Engineer: The surface to cover belongs to an HhH-GPD domain-containing protein from a Hydrogenothermaceae bacterium, and the binder is a nanobody. Here are the two starting sequences, each numbered straight along its chain.
Target: MEDLVSLPGVGRKTASVVLGNYFNIPSIAVDTHVNRVSRRLGLTSEEKTDKIEFELMKIIPKDEWIFFSNSLILHGRYICKSKKPDCLNCDFNKLCPSKNLYL
Starting nanobody: QVQLQESGGGLVQPGGSLRLSCAASGLTIRGYHMGWFRQAPGKEREFVAMIYSSGSITDYADSVKGRFTISRDNGKNTVYLQMDSLKPEDTAVYYCAAYNIIKHLLGSRGAEFSWGQGTQVTVSS

The predicted pose of the binder on its target:
Amino acid sequence: MEDLVSLPGVGRKTASVVLGNYFNIPSIAVDTHVNRVSRRLGLTSEEKTDKIEFELMKIIPKDEWIFFSNSLILHGRYICKSKKPDCLNCDFNKLCPSKNLYL
Amino acid sequence: QVQLQESGGGLVQPGGSLRLSCAASGLTIRGYHMGWFRQAPGKEREFVAMIYSSGSITDYADSVKGRFTISRDNGKNTVYLQMDSLKPEDTAVYYCAAYNIIKHLLGSRGAEFSWGQGTQVTVSS
Repeated sequence: MEDLVSLPGVGRKTASVVLGNYFNIPSIAVDTHVNRVSRRLGLTSEEKTDKIEFELMKIIPKDEWIFFSNSLILHGRYICKSKKPDCLNCDFNKLCPSKNLYL
Repeated sequence: QVQLQESGGGLVQPGGSLRLSCAASGLTIRGYHMGWFRQAPGKEREFVAMIYSSGSITDYADSVKGRFTISRDNGKNTVYLQMDSLKPEDTAVYYCAAYNIIKHLLGSRGAEFSWGQGTQVTVSS
């Protein structure tokens, strides 16, 4: 996510390396934010966490899985919020199938 | 090198049907939002249909709703546009388009549509 890579001292490669090396987690973490954001963006129509994880693993390069999940968590926390998502400040709104539901 | 190759265009009478295909190479469509646009002579290119990366969410221009159906086959790396109840106003060059939403989400600036060469559809008596 652009917001994550904008943090002082945090680059996309640096964030992925730190999380991957420190925790050694070879999967996509699908929390409530990743669930909501991935569904709203049209990446998946599944609702169950493990089905969403499986689908996302097919389309996200393996070396980007940790960065991807962290980026969507932050995007879901600060922009694509559960109630009243901030679609006007969302970089993806023009190609988001959900944009007309929350304008 | 990304290439989108449209096929299935041609001449058809009003009320007829055509099925357009878009075969992709140099990319795997699974992670892309895929769409169809069209351009009639002297007019701007206009949106026709979109099928999102999940494959179950679609969007259509009002002028084609109920008559056109977009679909995708990720195994064949191909997107389709079934066009039924064709009208003379559907006459245009139809372009396949691909948008790499995953690359955009991973922080790539300037993600743009990749475009095919187009296929001519002519609806005439």
What does the nanobody cover?

Analyst: Mostly a greasy patch with a polar rim. The target's loop G42-L43-T44-S45 faces CDR2. Its L41, L43, I59, I60, F67, F68 and F92 form a hydrophobic stretch under CDR3, and L95 and P97 lie to one side. Charge is sparse: K58 sits near CDR1, and E64 near the tip of CDR3. All of this is computed: the complexes are models, and each outcome is a prediction drawn from them, not a measurement. Whether any of these designs binds in reality is unknown.

Engineer: Start in CDR3 with Y99L. What does Y99 do?

Analyst: The binder's Y99 rests against the target's L95. With leucine there, the nanobody is predicted to bind much worse, so the starting design remains the current lead. The model gives no reliable placement for L99, so there are no new contacts to read. Leucine is smaller and has no aromatic ring, which probably leaves L95 less well covered.

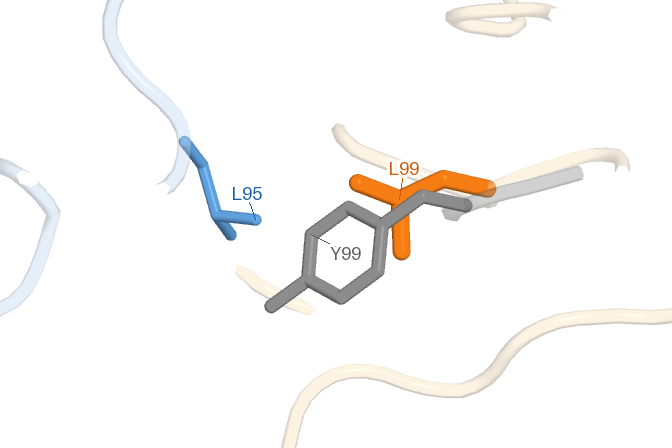
Close-up of Y99L near the target's L95, with the old side chain in gray, the new one in orange and the target in blue. These views use one predicted model apiece and draw its polar contacts as dashes; some don't hold up in repeat predictions, and the text doesn't count them.

Engineer: Next, CDR2. S53Y puts a large aromatic residue where there was a small polar one.

Analyst: S53 of the binder makes a backbone-to-backbone hydrogen bond with the target's G42 and touches L43. The substitution is predicted to weaken binding by a large margin, and the lead is unchanged. Y53 has no dependable position in the model. Tyrosine is probably too bulky for a spot this close to the target's loop.

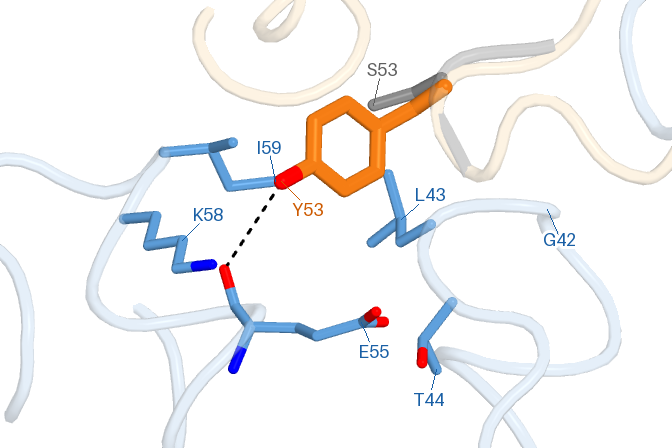
Close-up of S53Y, with the target's G42, L43, T44, E55, K58 and I59.

Engineer: And I102V, which trims one carbon from a CDR3 side chain?

Analyst: I102 reaches three of the target's hydrophobic residues: L43, I59 and I60. Valine is predicted to bind about as well as isoleucine, and with no gain to show, the current lead keeps I102. V102 still covers I59 and I60 but no longer touches L43. The patch seems to tolerate a slightly smaller side chain as long as it is hydrophobic.

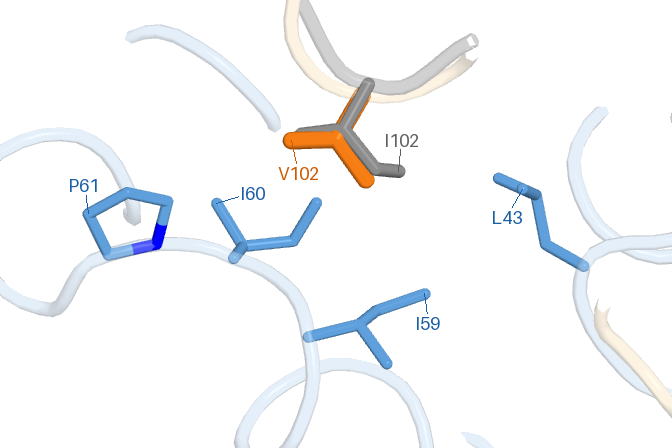
Close-up of I102V, with the target's L43, I59, I60 and P61.

Engineer: Back to CDR2 for S54R, a long, charged side chain beside the same loop.

Analyst: The binder's S54 shares a backbone-to-backbone hydrogen bond with G42 and leans on T44. Arginine is predicted to bind far worse here, so S54 stays. No trustworthy pose emerges for R54. Its size and positive charge are the likely problem, since the target's R39 is also nearby.

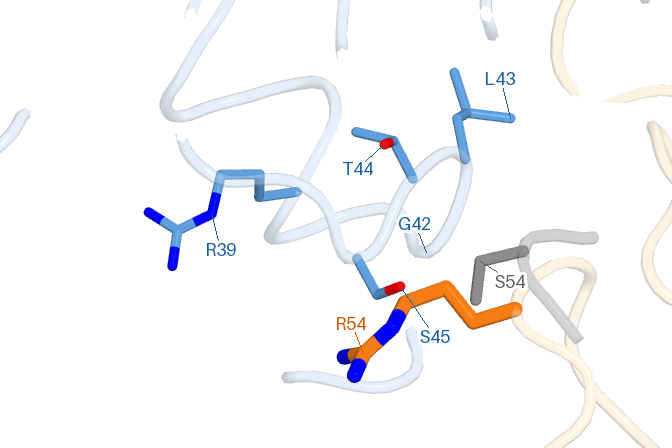
Close-up of S54R, with the target's R39, G42, L43, T44 and S45.

Engineer: What about L105Y, in the middle of CDR3?

Analyst: L105 is buried against the target's L41 and F92. The step is predicted to weaken binding severely, and the lead does not move. Y105 cannot be placed with confidence. A larger side chain with a polar hydroxyl probably suits this hydrophobic pocket poorly.

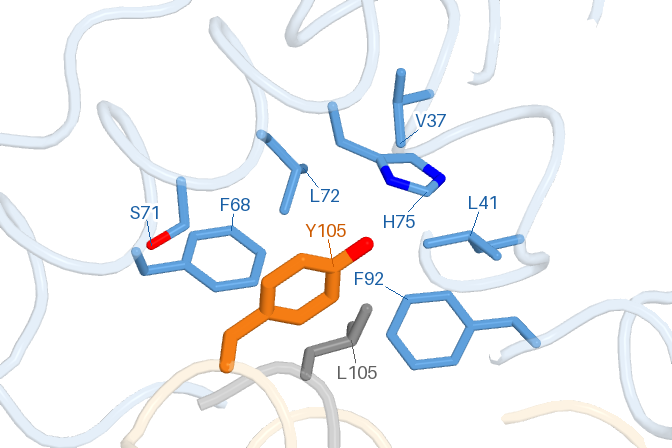
Close-up of L105Y, with the target's V37, L41, F68, S71, L72, H75 and F92.

Engineer: R30 in CDR1 sits close to the target's K58, positive against positive. Does R30M help by removing the charge?

Analyst: R30 also lies over I59, so it has a hydrophobic role too. Methionine is predicted to leave binding essentially unchanged, and R30 is retained. M30 touches both K58 and I59. The like charges seem to cost little, perhaps because arginine's long chain already covers I59 much as methionine does.

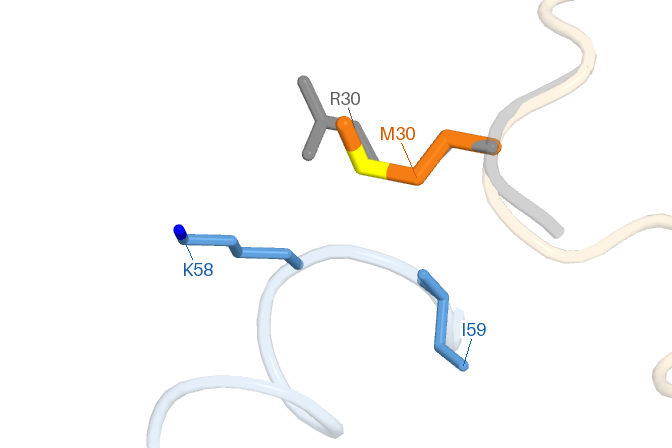
Close-up of R30M, with the target's K58 and I59.

Engineer: H33, also in CDR1, is next: H33V.

Analyst: The side chain of H33 hydrogen-bonds to the backbone of the target's L41. Valine is predicted to bind worse, a plain loss though not among the largest, and H33 stays in the lead. V33 has no well-defined pose. Valine's side chain cannot form a hydrogen bond, so that link to L41 is presumably gone.

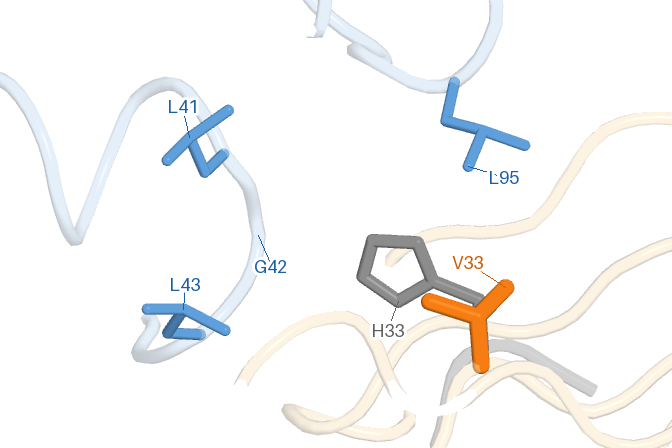
Close-up of H33V, with the target's L41, G42, L43 and L95.

Engineer: Now a pair, R30K+L105F. One keeps the positive charge near K58, and the other puts an aromatic ring against L41 and F92.

Analyst: Together they are predicted to weaken binding, and neither is carried forward. The model is unsure where K30 and F105 go. Because the two were changed at once, the loss can't be assigned to either. A ring too large for the pocket at 105 would be one explanation, but this step doesn't isolate it.

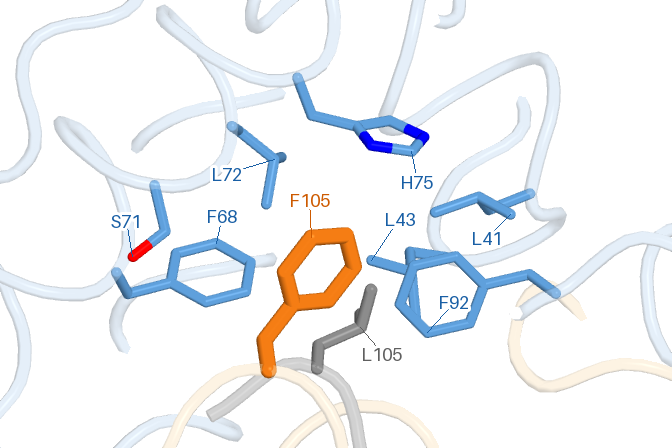
Close-up of L105F, with the target's L41, L43, F68, S71, L72, H75 and F92.

Engineer: I102 accepted valine. What does I102D do, with a negative charge facing L43, I59 and I60?

Analyst: It is predicted to bind worse than the current lead, which keeps its isoleucine. D102 gets no confident placement. Burying a charge against three hydrophobic side chains is unfavorable, and that probably accounts for the drop.

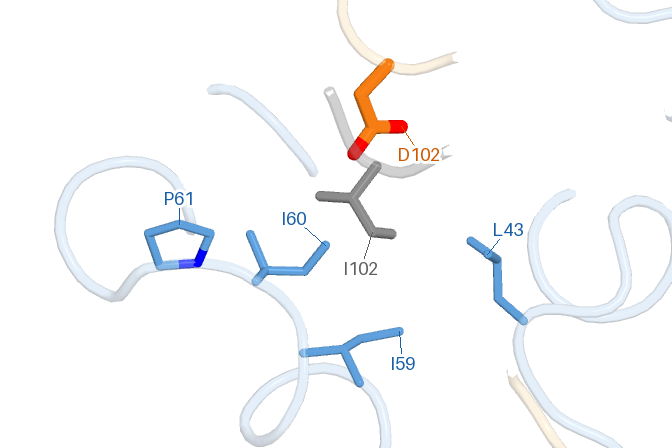
Close-up of I102D, laid onto the earlier design's pose, with the target's L43, I59, I60 and P61.

Engineer: G31 in CDR1 has no side chain at all. What happens with G31N?

Analyst: G31 makes only slight contact with the target's I59. Even so, asparagine is predicted to weaken binding greatly, and the glycine stays. N31 is not resolved in the model. So small a contact doesn't explain so large a loss; the added bulk may disturb the loop, but that is a guess.

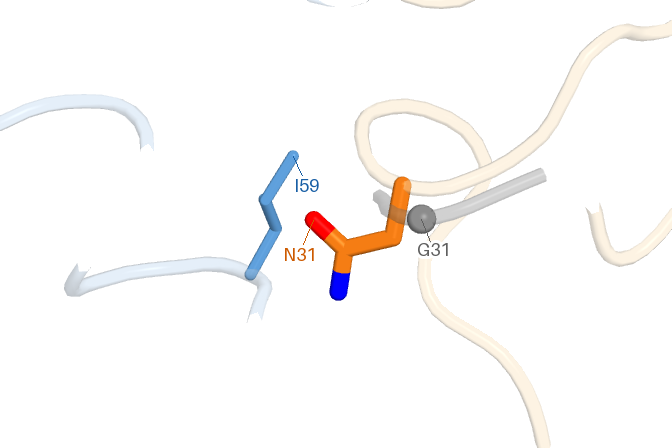
Close-up of G31N, with the target's I59.

Engineer: Another pair: S54M+I101L. S54 holds G42 and touches T44, while I101 touches L43.

Analyst: The pair is predicted to bind much worse, and both original residues remain. Neither new side chain has a reliable pose. I101L is a modest change between two hydrophobic residues, so suspicion falls on S54M, but nothing here separates them.

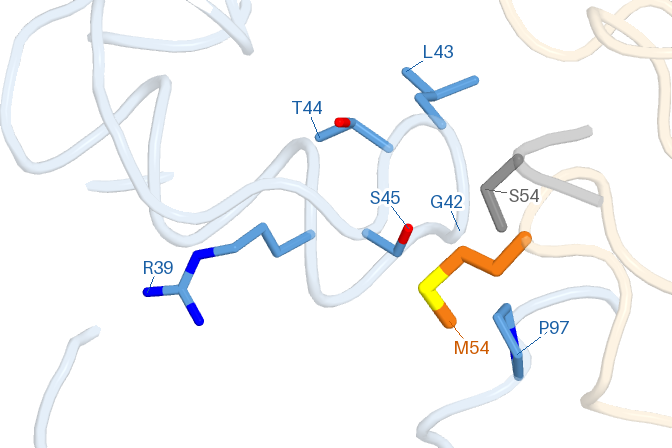
Close-up of S54M, with the target's R39, G42, L43, T44, S45 and P97.

Engineer: Return to position 33 with H33Y, which swaps the histidine bonded to L41's backbone for a larger aromatic residue.

Analyst: This one is predicted to strengthen binding by a large margin, so H33Y becomes the current lead. Y33 keeps the hydrogen bond to L41's backbone and also covers the target's L95. Elsewhere, the binder's Y52 gains a hydrogen bond to L95's backbone, and I57 now touches G42. Tyrosine can both hydrogen-bond and offer a large aromatic surface, which probably explains why it suits this place and valine does not.

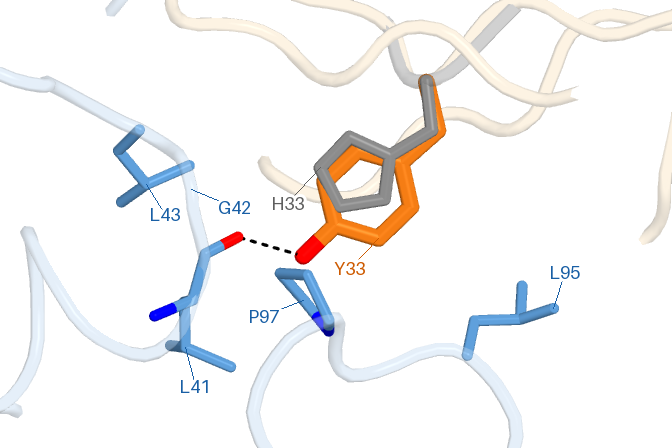
Close-up of H33Y, with the target's L41, G42, L43, L95 and P97.

Engineer: On that new lead, consider Y52R+H104F. What do the old residues hold?

Analyst: Y52 touches the target's G42 and P97 and bonds to L95's backbone, while H104 lies against F92. The double substitution is predicted to weaken binding heavily, so the lead stands. Neither R52 nor F104 settles into a clear position. Trading an aromatic residue for a charged one beside P97 looks costly, but the share due to H104F is unknown.

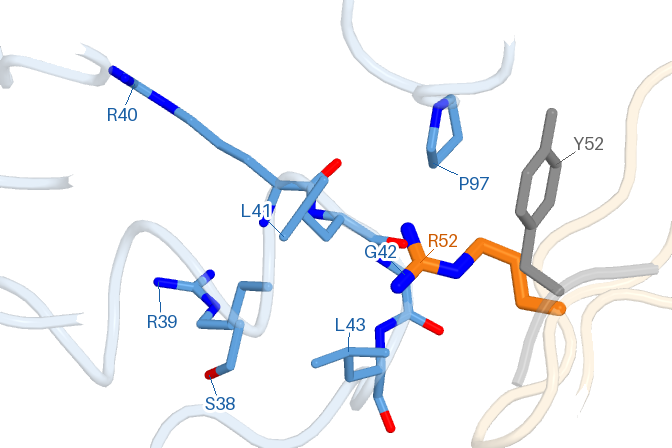
Close-up of Y52R, laid onto the earlier design's pose, with the target's S38, R39, R40, L41, G42, L43 and P97.

Engineer: Then take position 104 alone: H104W, still facing the target's F92.

Analyst: Tryptophan is predicted to bind far worse, and H104 is kept. This time the pose is clear, and the contacts don't explain the result. W104 still meets F92, the binder's Y33 and Y99 reach F92 as well, and the binder's D59 forms a salt bridge with the target's K99. Only L105's contact with F92 disappears. Tryptophan's bulk may push L105 aside, but that is tentative.

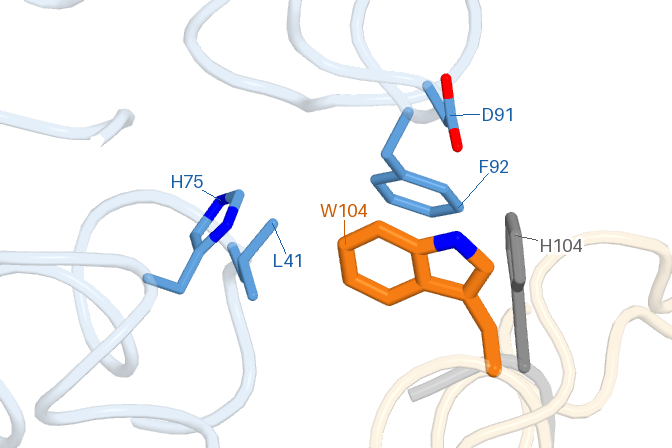
Close-up of H104W, with the target's L41, H75, D91 and F92.

Engineer: L105 again, in a pair: L105I+R109K. Does R109 touch anything?

Analyst: R109 has no steady contact with the target, whereas L105 covers L41 and F92. The pair is predicted to strengthen binding, and both substitutions enter the current lead. I105 keeps L41 and F92 and adds the target's F68; K109 still has no steady contact. The contacts point toward I105, a hydrophobic residue of the same size as leucine but a different shape, yet the two were never tested apart.

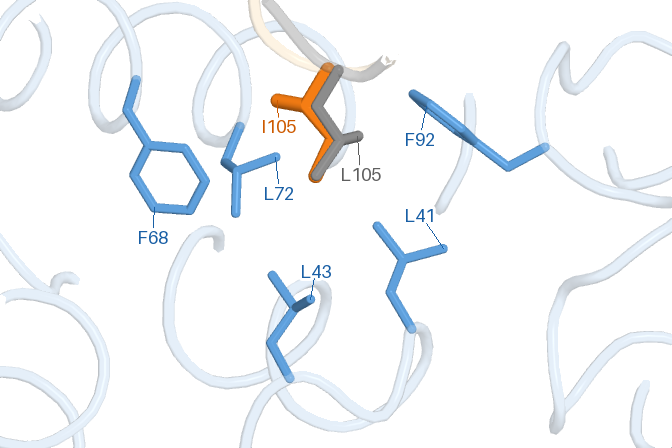
Close-up of L105I, with the target's L41, L43, F68, L72 and F92.

Engineer: I102L+H104Y makes a similar swap at 102, facing L43, I59 and I60, and puts tyrosine against F92.

Analyst: The pair is predicted to bind much worse, leaving the lead as it was. On paper the contacts look good: L102 keeps all three partners, and Y104 touches D91 and F92 and hydrogen-bonds to D91's backbone. The one listed loss is the binder's I101 letting go of L43. That seems too little to explain the drop, and the blame can't be divided.

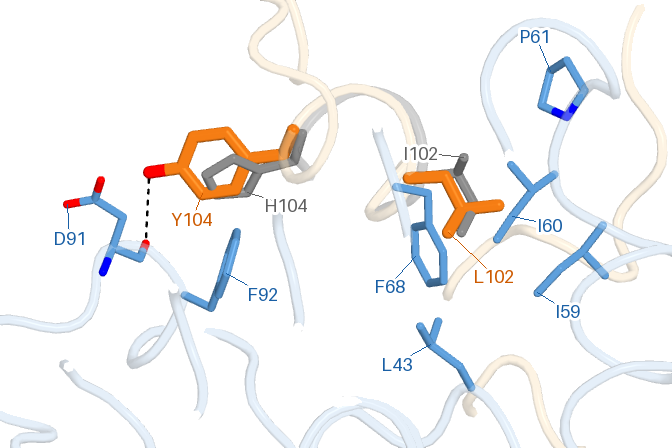
Close-up of I102L+H104Y, with the target's L43, I59, I60, P61, F68, D91 and F92.

Engineer: S54M came up earlier with a partner. What does it do alone?

Analyst: In the current lead, S54 has its backbone bond to G42, a hydrogen bond to S45 and contact with T44. Methionine by itself is predicted to weaken binding, so S54 is retained. M54 turns up against the target's E55 and I59, with the old contacts gone. A longer, nonpolar side chain apparently can't replace serine's small, polar fit beside this loop.

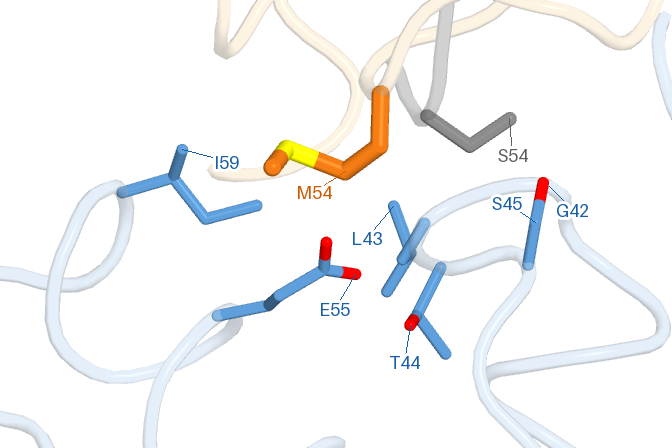
Close-up of S54M, with the target's G42, L43, T44, S45, E55 and I59.

Engineer: And its neighbor, S53P? S53 has the backbone bond to G42 and touches L43.

Analyst: Proline is predicted to bind better than the current lead, and S53P is carried forward. P53 still covers L43, but the backbone bond to G42 is no longer seen. A compact, nonpolar side chain probably suits L43 well enough to offset that loss, whereas tyrosine at 53 was much larger.

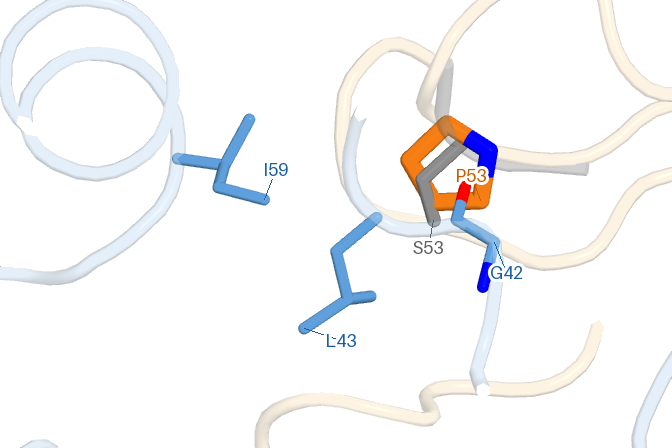
Close-up of S53P, with the target's G42, L43 and I59.

Engineer: Which design comes out on top overall?

Analyst: That last one, which carries H33Y, S53P, L105I and R109K. It is predicted to bind far better than the starting nanobody.
Final nanobody: QVQLQESGGGLVQPGGSLRLSCAASGLTIRGYYMGWFRQAPGKEREFVAMIYPSGSITDYADSVKGRFTISRDNGKNTVYLQMDSLKPEDTAVYYCAAYNIIKHILGSKGAEFSWGQGTQVTVSS

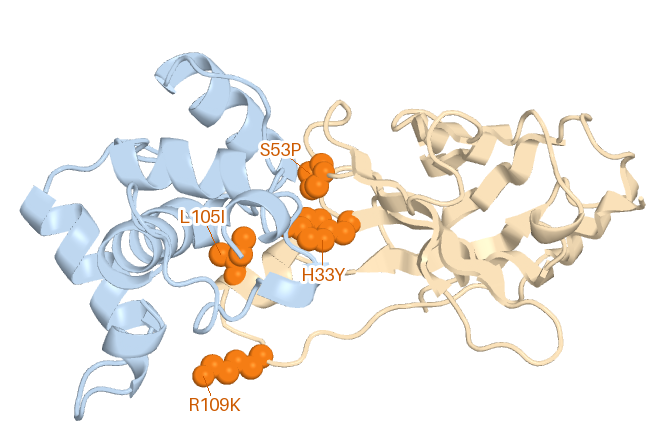
The whole final complex, with the target in pale blue, the binder in pale orange and the side chains that differ from the start as orange spheres.

Engineer: So what does this target want from a binder?

Analyst: The predictions favor a different kind of side chain in each region. At 33, they favor one that is aromatic and can hydrogen-bond to L41's backbone while covering L95: tyrosine beats histidine, and valine falls behind both. Y99 also belongs against L95, where leucine does much worse.

Along the target's G42-S45 loop, small is safer. S54 should stay serine, since arginine and methionine both lose. Position 53 gains from compact proline and suffers from bulky tyrosine. Y52 looks worth keeping, though arginine was tried there only alongside another change.

Under CDR3, the target wants hydrophobic side chains of moderate size. At 102, isoleucine and valine are about equal and aspartate is worse; leucine remains unresolved because it came with H104Y. At 105, isoleucine looks best, with R109K's share unknown, while tyrosine is a poor choice and phenylalanine is doubtful. H104 is best left alone: tryptophan fails there by itself, and phenylalanine and tyrosine appear only in losing pairs.

In CDR1, G31 should stay glycine, while position 30 accepts arginine or methionine. The main things to avoid are charge against the hydrophobic patch and bulk beside the loop. Good-looking contacts alone are no guarantee either, as H104W shows.